# Mutational analysis of a minibinder against a glutaredoxin domain-containing protein

The target was a glutaredoxin domain-containing protein from leotiomyceta.

Target sequence: MFILRRLFQTAALPEAMAAAKTKAQQIIDENGVAVFSKSYCPYCNATKRLLDSVGAKYYVLELDQVSDGSEIQSALEEMTGQRTVPNVFINRKHIGGNSDVQARKDDLKDLLAEAGAI

Starting binder sequence: GLEELLELLSEEELIRMFRDFMEDFFDYYEEQHPDGFDPETFIREFQIWMRVFLRELRKRIRRRRRRNQ

Predicted structure:
Amino acid sequence: MFILRRLFQTAALPEAMAAAKTKAQQIIDENGVAVFSKSYCPYCNATKRLLDSVGAKYYVLELDQVSDGSEIQSALEEMTGQRTVPNVFINRKHIGGNSDVQARKDDLKDLLAEAGAI
Amino acid sequence: GLEELLELLSEEELIRMFRDFMEDFFDYYEEQHPDGFDPETFIREFQIWMRVFLRELRKRIRRRRRRNQ
């Protein structure tokens, strides 16, 4: 199974990667909560529902709906080690994916308040 | 239907959308199942992802239809 995943990987050009890294970092820096998402991802939707349930203000970038989405996804992998979506940042700190956010339920409101998102 | 889909979305765009979906699903599956492949779980989770993907595809078709009117 893992070998099939590698068949779909493509490398970004160095200049495109640098620009995507800058854009990803800017989104992370400018928002108390940043969710890098894909519209067809069920677990991206689960993360959004959790954030909605606690009244969080959050920014979503749907990577499947922007032309530089694949470059941004590759940049996020370089920056964090995570290529999957959702890819979540709170107060500029990498939280992880849906399972990581769900595991933080007990202190999620404190994290969001510190980020100015509630 | 299929004819309307092909009028509103190019073959190249459809192939790209499906490739991106498959890559994200495989990445998700590997992350959640590091111990290996289970066909029953794989098919069940693929069906969940596919339902959402098809829903999003229908939304994109509806948006393009409205822009063309």
């Amino acid at each position: 199974m893992f070998i099939l995943r590698r068949l779909f990987q493509t490398a970004a050009l160095p200049e495109a990667m640098a620009a995507a890294k800058t854009k990803a970092q800017q989104i992370i820096d400018e928002n108390g909560v940043a969710v890098f998402s894909k519209s067809y991802c069920p677990y991206c939707n689960a993360t959004k529902r959790l954030l909605d349930s606690v009244g969080a203000k959050y920014y979503v970038l749907e990577l499947d709906q922007v032309s530089d989405g694949s470059e941004i996804q590759s940049a996020l992998e370089e920056m964090t080690g995570q290529r999957t979506v959702p890819n979540v940042f709170i107060n500029r700190k990498h939280i992880g994916g849906n399972s990581d956010v769900q595991a933080r339920k007990d202190d999620l409101k404190d994290l969001l308040a510190e980020a100015g998102a509630i | 239907g299929l004819e309307e889909l092909l009028e509103l979305l190019s073959e190249e765009e459809l192939i790209r959308m499906f490739r991106d979906f498959m890559e994200d699903f495989f990445d998700y599956y590997e992350e959640q199942h590091p111990d290996g492949f289970d066909p029953e779980t794989f098919i069940r989770e693929f069906q969940i992802w596919m339902r959402v993907f098809l829903r999003e595809l229908r939304k994109r078709i509806r948006r393009r239809r409205r822009r063309n009117q």

All structures and binding effects described here are computed estimates that await experimental confirmation.

## Step 1. Glu31Met

For Glu31Met, the predicted binding verdict was unfavorable. Glu31, in the binder's second helix, had rested against target Thr84 and formed a hydrogen bond with it. Methionine preserved the contact but not the bond, suggesting that the polar carboxylate contributed something that nonpolar bulk could not replace. The starting design remained the running best.

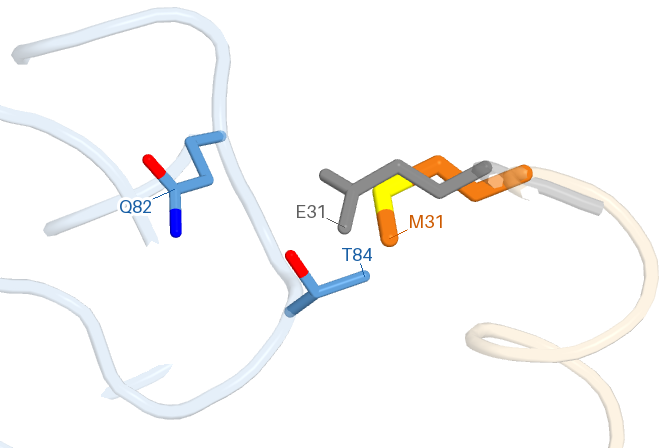
Glu31Met beside target Gln82 and Thr84, with the old side chain in gray, the new one in orange and target residues in blue. Here and below, any dashes link polar atoms that lie close in one sampled model; the description keeps to bonds found in a majority of the models.

## Step 2. Asp27His/Glu30Ser

Asp27His/Glu30Ser amounted to a downgrade in predicted binding. In the binder's second helix, Asp27 had formed salt bridges with target Arg5 and Arg83, while Glu30 had paired with Arg5. His27 merely lay against Arg83, and Ser30 made no persistent contact. Removing negative charge opposite these arginines was the likely cost, although it could not be apportioned between the mutations. Neither was kept.

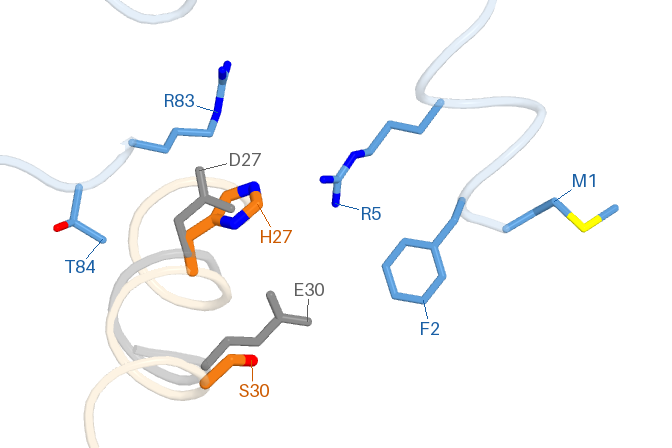
Asp27His/Glu30Ser with target Met1, Phe2, Arg5, Arg83 and Thr84.

## Step 3. Asp20Glu/Asp24Gly

In terms of predicted binding, Asp20Glu/Asp24Gly made the binder far inferior to the running best. Both positions lay in the binder's second helix. Asp20 had made a backbone hydrogen bond with target Tyr40, and Asp24 had combined a salt bridge to target Lys38 with hydrogen bonds to Tyr40 and Gln73. The variant could not be placed reliably on the target and was discarded. Glycine removes the carboxylate and tends to destabilize helices, making Asp24Gly the more plausible cause, but it was not tested alone.

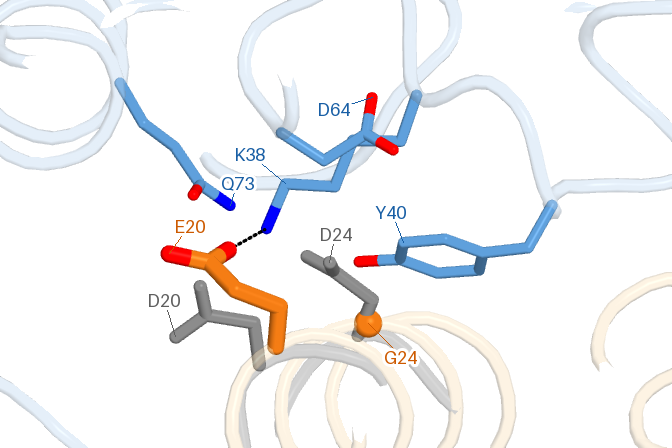
Asp20Glu/Asp24Gly with target Lys38, Tyr40, Asp64 and Gln73.

## Step 4. Phe21Met

Once Phe21Met was introduced, the modelled interaction with the target strengthened. Methionine, like the phenylalanine before it, reached from the binder's second helix to target Tyr40, and binder Glu56 gained a hydrogen bond to target Ser39. A flexible hydrophobic chain may have accommodated the tyrosine more easily than a rigid ring. This variant became the running best.

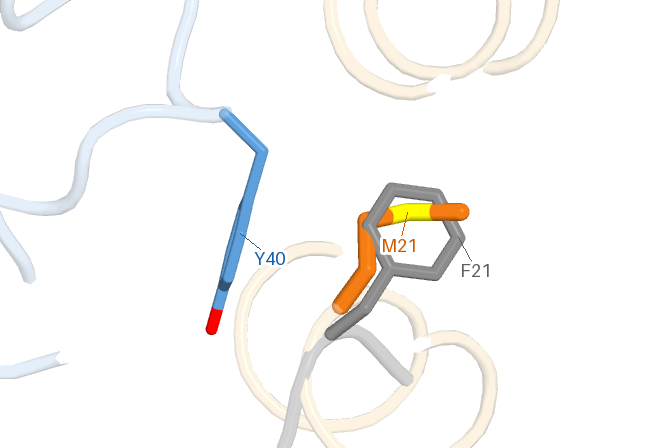
Phe21Met beside target Tyr40.

## Step 5. Glu31Met/Val52Ala

For Glu31Met/Val52Ala, the computed binding verdict was neutral. Met31 again gave up the hydrogen bond to target Thr84. In the binder's third helix, Val52 had touched target Tyr40 and Pro42, whereas alanine reached only Pro42. Binder Asp20 and Glu56 now settled against Tyr40, and binder Glu45 gained a hydrogen bond to target Tyr43.

Since Glu31Met had been unfavorable in step 1, the smaller residue at position 52 may have offset its cost by letting neighboring side chains approach the target. The running best was unchanged.

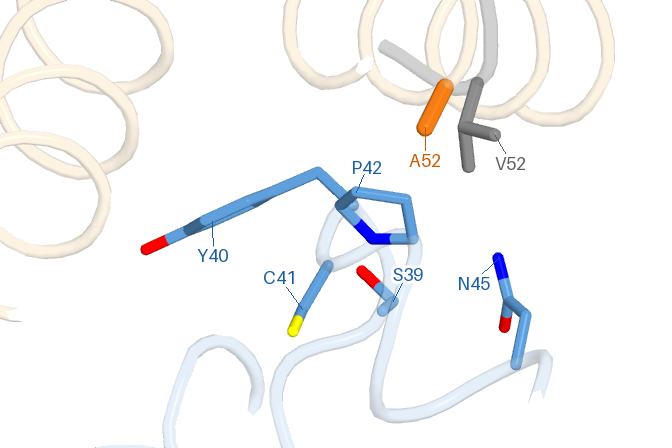
Val52Ala with target Ser39, Tyr40, Cys41, Pro42 and Asn45.

## Step 6. Leu8Val/Val52Gly

Leu8Val/Val52Gly represented an upgrade in predicted binding. Position 8, in the binder's first helix, had no regular target contact with either residue. Gly52 only grazed target Tyr40 and gave up valine's contact with Pro42, while binder Phe53 lost its close contact with Tyr40. In exchange, binder Glu56 moved against Tyr40, and binder Glu45 and Ile48 engaged target Tyr43 through a hydrogen bond and packing, respectively.

The resemblance to step 5 suggested that reduced bulk at position 52 allowed a better fit, although a contribution from Val8 could not be excluded. Both mutations entered the running best.

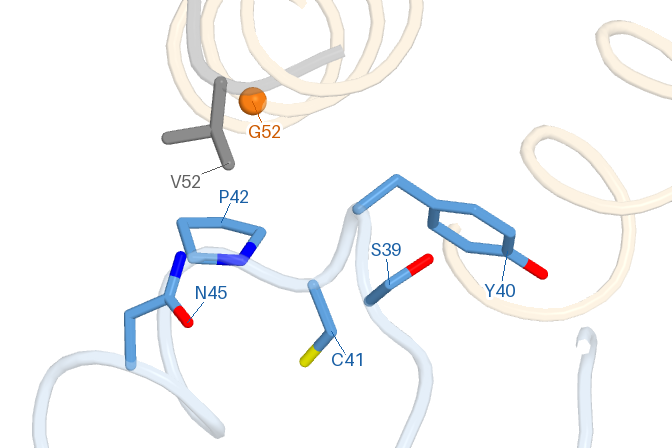
Val52Gly with target Ser39, Tyr40, Cys41, Pro42 and Asn45.

## Step 7. Gln32Arg

With respect to binding the target, Gln32Arg was predicted to leave the binder inferior to the running best. Gln32, late in the binder's second helix, had only brushed target Ser99. Arginine formed a hydrogen bond with that serine, but binder Glu45 and Ile48 lost their contacts with target Tyr43. The new peripheral bond apparently did not repay these losses, and the mutation was dropped.

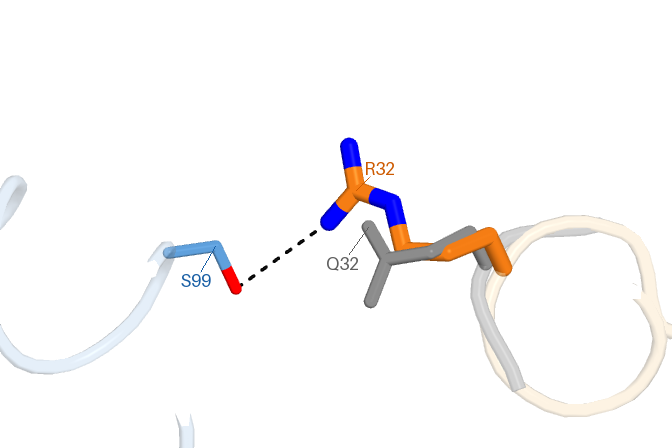
Gln32Arg beside target Ser99.

## Step 8. Asp27Pro

Once Asp27Pro was introduced, the predicted interaction weakened. The salt bridges to target Arg5 and Arg83 gave way to a marginal contact with Thr84, and binder Glu30 lost contact with target Phe2. Proline may have distorted the helix, but it also lacked negative charge, as did the histidine in step 2. Asp27 was retained.

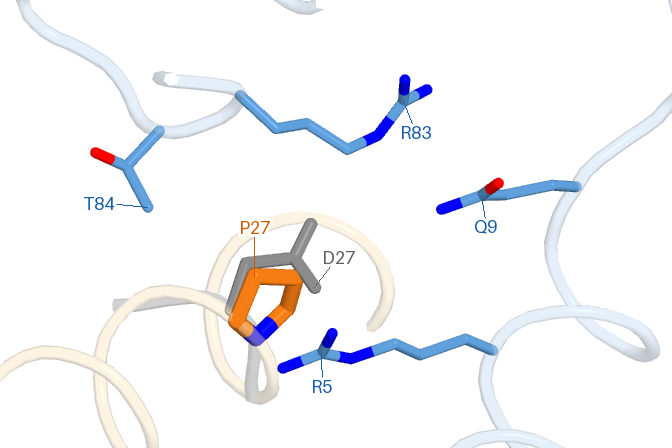
Asp27Pro with target Arg5, Gln9, Arg83 and Thr84.

## Step 9. Arg19Leu

The predicted binding verdict on Arg19Leu was neutral. Arg19, in the binder's second helix, had made no lasting target contact, whereas leucine lay against target Phe8. Binder Glu23 also gained a hydrogen bond to target Gln9, and binder Glu56 was no longer close to the similarly charged target Asp64. These changes looked chemically favorable, so the contacts did not explain the lack of benefit. The mutation was not adopted.

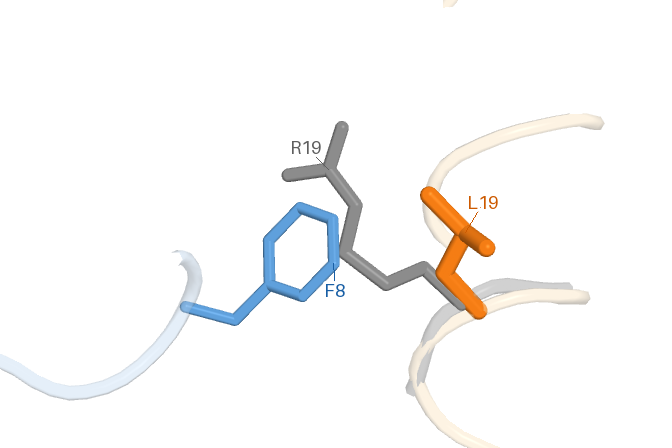
Arg19Leu beside target Phe8.

## Step 10. Asp20Ala/Glu56Val

Asp20Ala/Glu56Val was a downgrade to modelled binding. Ala20 kept the backbone hydrogen bond with target Tyr40. In the binder's third helix, Val56 remained against target Ser39 and Tyr40 and removed the negative charge near target Asp64, but forfeited glutamate's hydrogen bond to Gln65.

Binder Tyr28 gained a hydrogen bond to target Tyr43, yet binder Glu45 and Ile48 disengaged from that residue, and the salt bridge between binder Arg60 and target Asp64 disappeared. These losses seemed to outweigh any relief of repulsion, and neither mutation was kept.

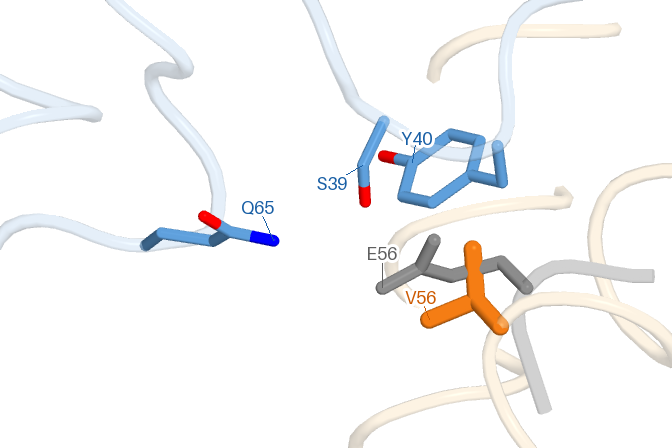
Glu56Val with target Ser39, Tyr40 and Gln65.

## Step 11. His33Tyr

In terms of predicted binding, His33Tyr made the binder superior to the running best. Neither residue maintained a target contact from this position, in the loop after the binder's second helix. The contacts therefore offered no explanation, although an effect on the binder's own conformation was conceivable. Tyr33 was carried forward in the new running best.

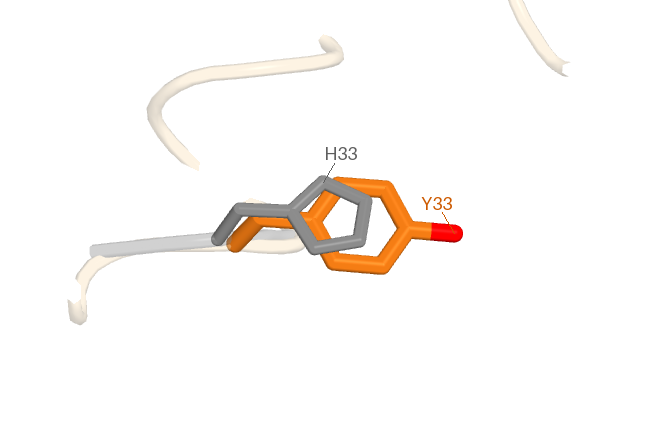
His33Tyr, with no target residue near enough to be drawn.

## Step 12. Leu5Ile

Once Leu5Ile was introduced, the computed interaction persisted essentially unaltered. Position 5, in the binder's first helix, engaged the target neither before nor after the exchange. Such tolerance was consistent with swapping similar hydrophobic residues away from the interface. Leu5 was retained.

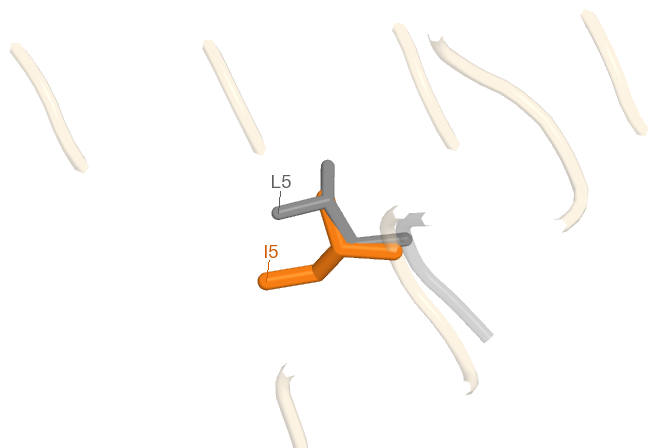
Leu5Ile, with no target residue within drawing range.

## Step 13. Tyr28Ser

For Tyr28Ser, the predicted binding verdict was unfavorable. Serine still met target Tyr43 from the binder's second helix, but offered much less surface than the aromatic ring. Binder Gln32 and Arg19 gained contacts with target Tyr43 and Phe8, respectively. However, binder Ile48 left Tyr43, binder Asp20 lost its backbone hydrogen bond with target Tyr40, and binder Arg60 exchanged its salt bridge to target Asp64 for a hydrogen bond to that residue's backbone.

The ring at position 28 thus appeared to help position the wider interface, and it was kept.

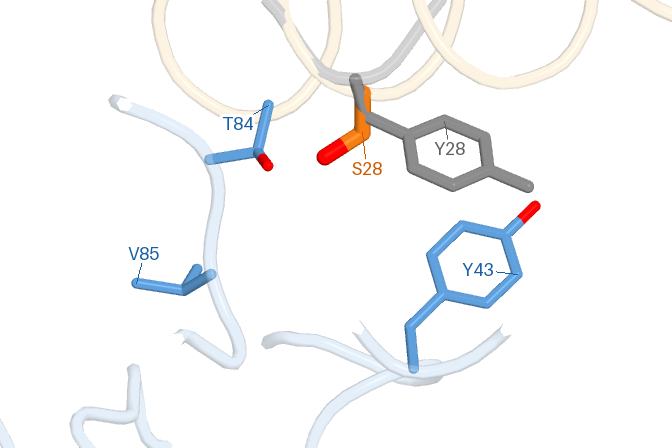
Tyr28Ser with target Tyr43, Thr84 and Val85.

## Step 14. Glu31Pro

Glu31Pro amounted to a large downgrade in predicted binding. Both the hydrogen bond and the packing with target Thr84 vanished, and binder Ile48 lost contact with target Tyr43. Methionine had at least stayed against Thr84. The heavier penalty for proline plausibly reflected complete loss of that contact together with disruption of the helix. Glu31 remained in place.

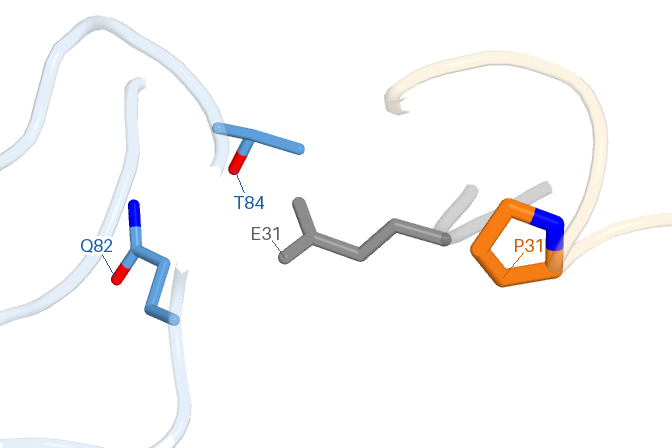
Glu31Pro beside target Gln82 and Thr84.

## Step 15. Gln32Arg/Glu56Val

As a partner for the target, the Gln32Arg/Glu56Val variant was predicted to be inferior to the running best. This time Arg32 found no stable contact. Val56 again lay against target Ser39 and Tyr40 without bonding to Gln65. Binder Glu45 gained packing against target Tyr43, but binder Ile48 lost it, and the salt bridge from binder Arg60 to target Asp64 broke.

That bridge had now disappeared in both Val56 variants, hinting that Glu56 helped to orient Arg60. Because Gln32Arg had been unfavorable alone, the cost of valine remained uncertain. Both mutations were discarded.

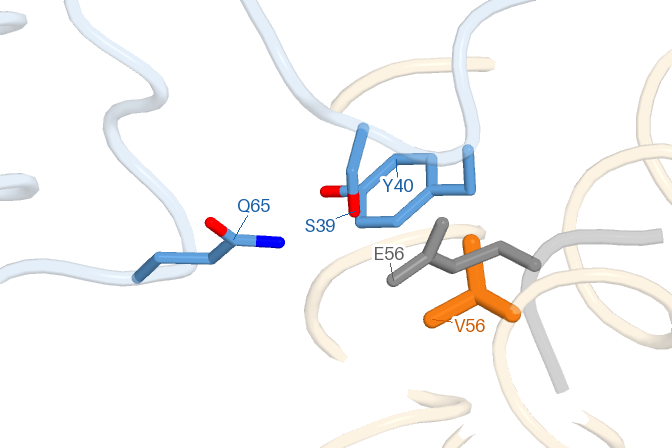
Glu56Val with target Ser39, Tyr40 and Gln65.

## Step 16. Phe26Tyr/Arg60Pro

Once Phe26Tyr/Arg60Pro was introduced, the modelled interaction weakened. In the running best, Phe26 of the binder's second helix had no sustained target contact, and tyrosine only skimmed target Phe8. Pro60 abolished the salt bridge from the third helix to target Asp64. The binder shifted on the target, its Glu56 gaining a hydrogen bond to target Ser39 and its Ile48 leaving target Tyr43. Lost charge pairing and helix distortion made proline the likelier cause, though it was not isolated. The pair was not kept.

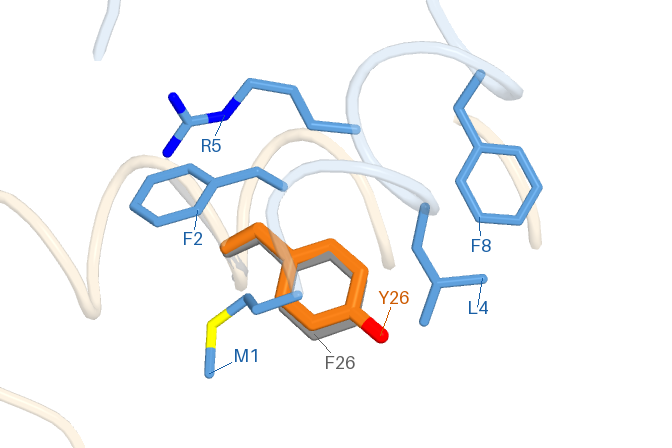
Phe26Tyr with target Met1, Phe2, Leu4, Arg5 and Phe8.

## Step 17. Arg64Lys

The computed binding verdict on Arg64Lys was neutral. Binder position 64, late in the third helix, held no steady contact with the target in either form. The mutation preserved positive charge outside the interface, which probably explained why it was tolerated. The running best stood.

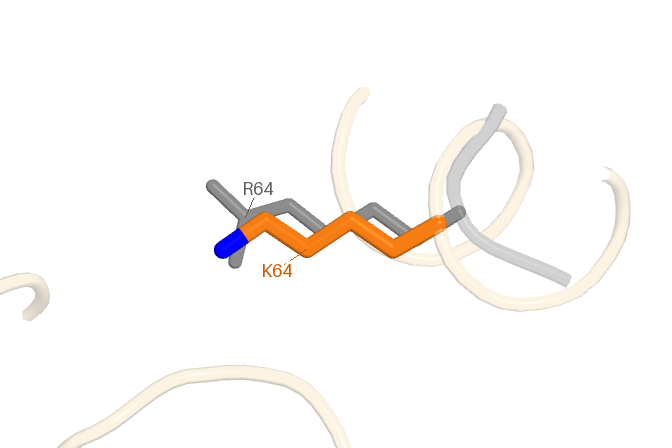
Arg64Lys, with no target residue close enough to be shown.

## Step 18. Phe53Met

Phe53Met was a neutral mutation for predicted binding. Both side chains made only glancing contact with target Tyr40 from the binder's third helix. Binder Glu56 and Arg60 gained hydrogen bonds to target Ser39, without evident benefit. Position 53 seemed to accept either hydrophobic residue, and phenylalanine was retained.

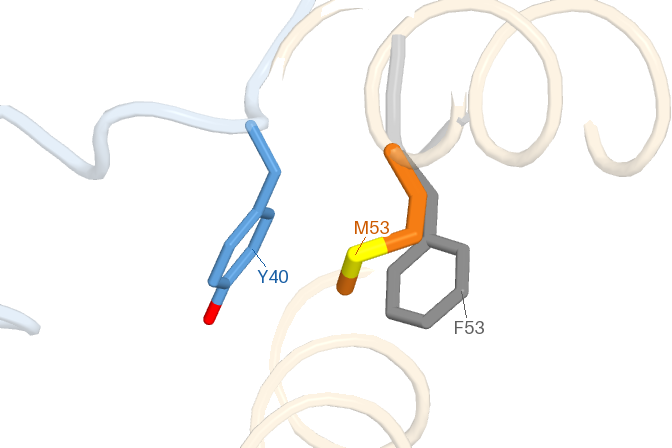
Phe53Met beside target Tyr40.

## Step 19. Trp49Met

In terms of predicted binding, Trp49Met left the binder far inferior to the running best. Trp49, in the binder's third helix, had spanned target Tyr40, Cys41, Pro42 and Tyr43. Methionine reached the tyrosines and proline but not Cys41, and a new hydrogen bond from binder Glu56 to target Ser39 did not compensate. The broad, rigid indole presumably covered this surface in a way that a slender chain could not. Trp49 was retained.

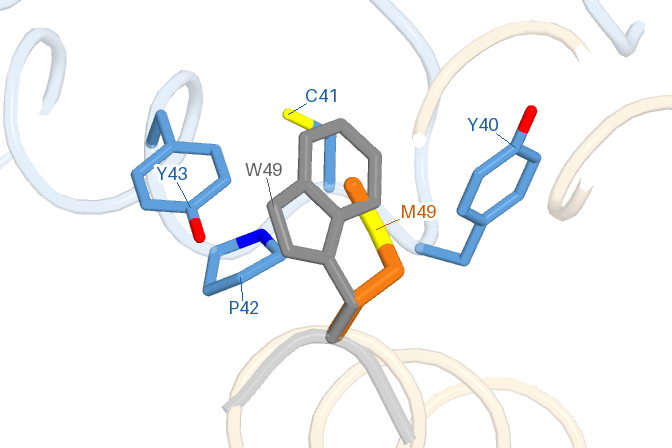
Trp49Met with target Tyr40, Cys41, Pro42 and Tyr43.

## The best design and the target's requirements

The best design overall was that of step 11, carrying Leu8Val/Phe21Met/His33Tyr/Val52Gly. Its predicted binding was far better than that of the starting design, and its interface was modelled with confidence.

Final binder sequence: GLEELLEVLSEEELIRMFRDMMEDFFDYYEEQYPDGFDPETFIREFQIWMRGFLRELRKRIRRRRRRNQ

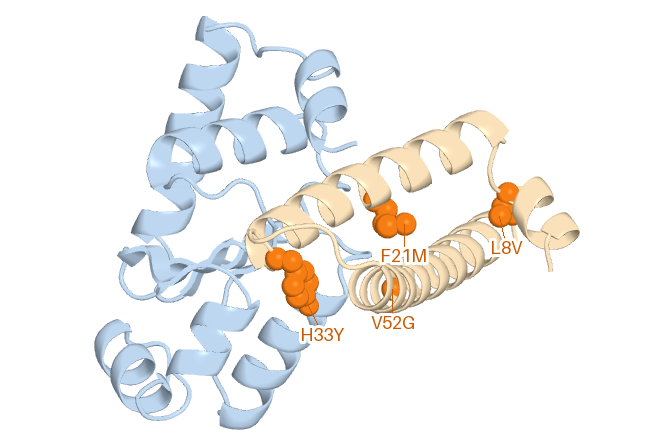
The final complex, with the target in pale blue, the binder in pale orange and side chains that differ from the start as orange spheres.

The predictions favored close coverage of the target segment from Tyr40 to Tyr43. On the binder, this called for a broad aromatic residue at position 49, tyrosine at 28 and flexible methionine at 21, with Ile48 and Glu45 supporting target Tyr43. A small residue at binder position 52 appeared helpful, although it was only tested alongside other mutations.

Around this patch, the predictions favored complementary polar groups on the binder: Asp24 facing target Lys38, Tyr40 and Gln73; Asp27 facing target Arg5 and Arg83; and Glu31 bonded to target Thr84. Binder Glu56 and Arg60 also seemed worth preserving opposite target Gln65 and Asp64, though the evidence for them, as for Asp24, came from paired mutations. Tyrosine was preferred at binder position 33 for reasons the contacts did not reveal.

The predictions argued against placing proline in the contacting helices, removing the binder's central carboxylates, shrinking its Trp49 or Tyr28, and adding peripheral contacts at the expense of those around target Tyr43.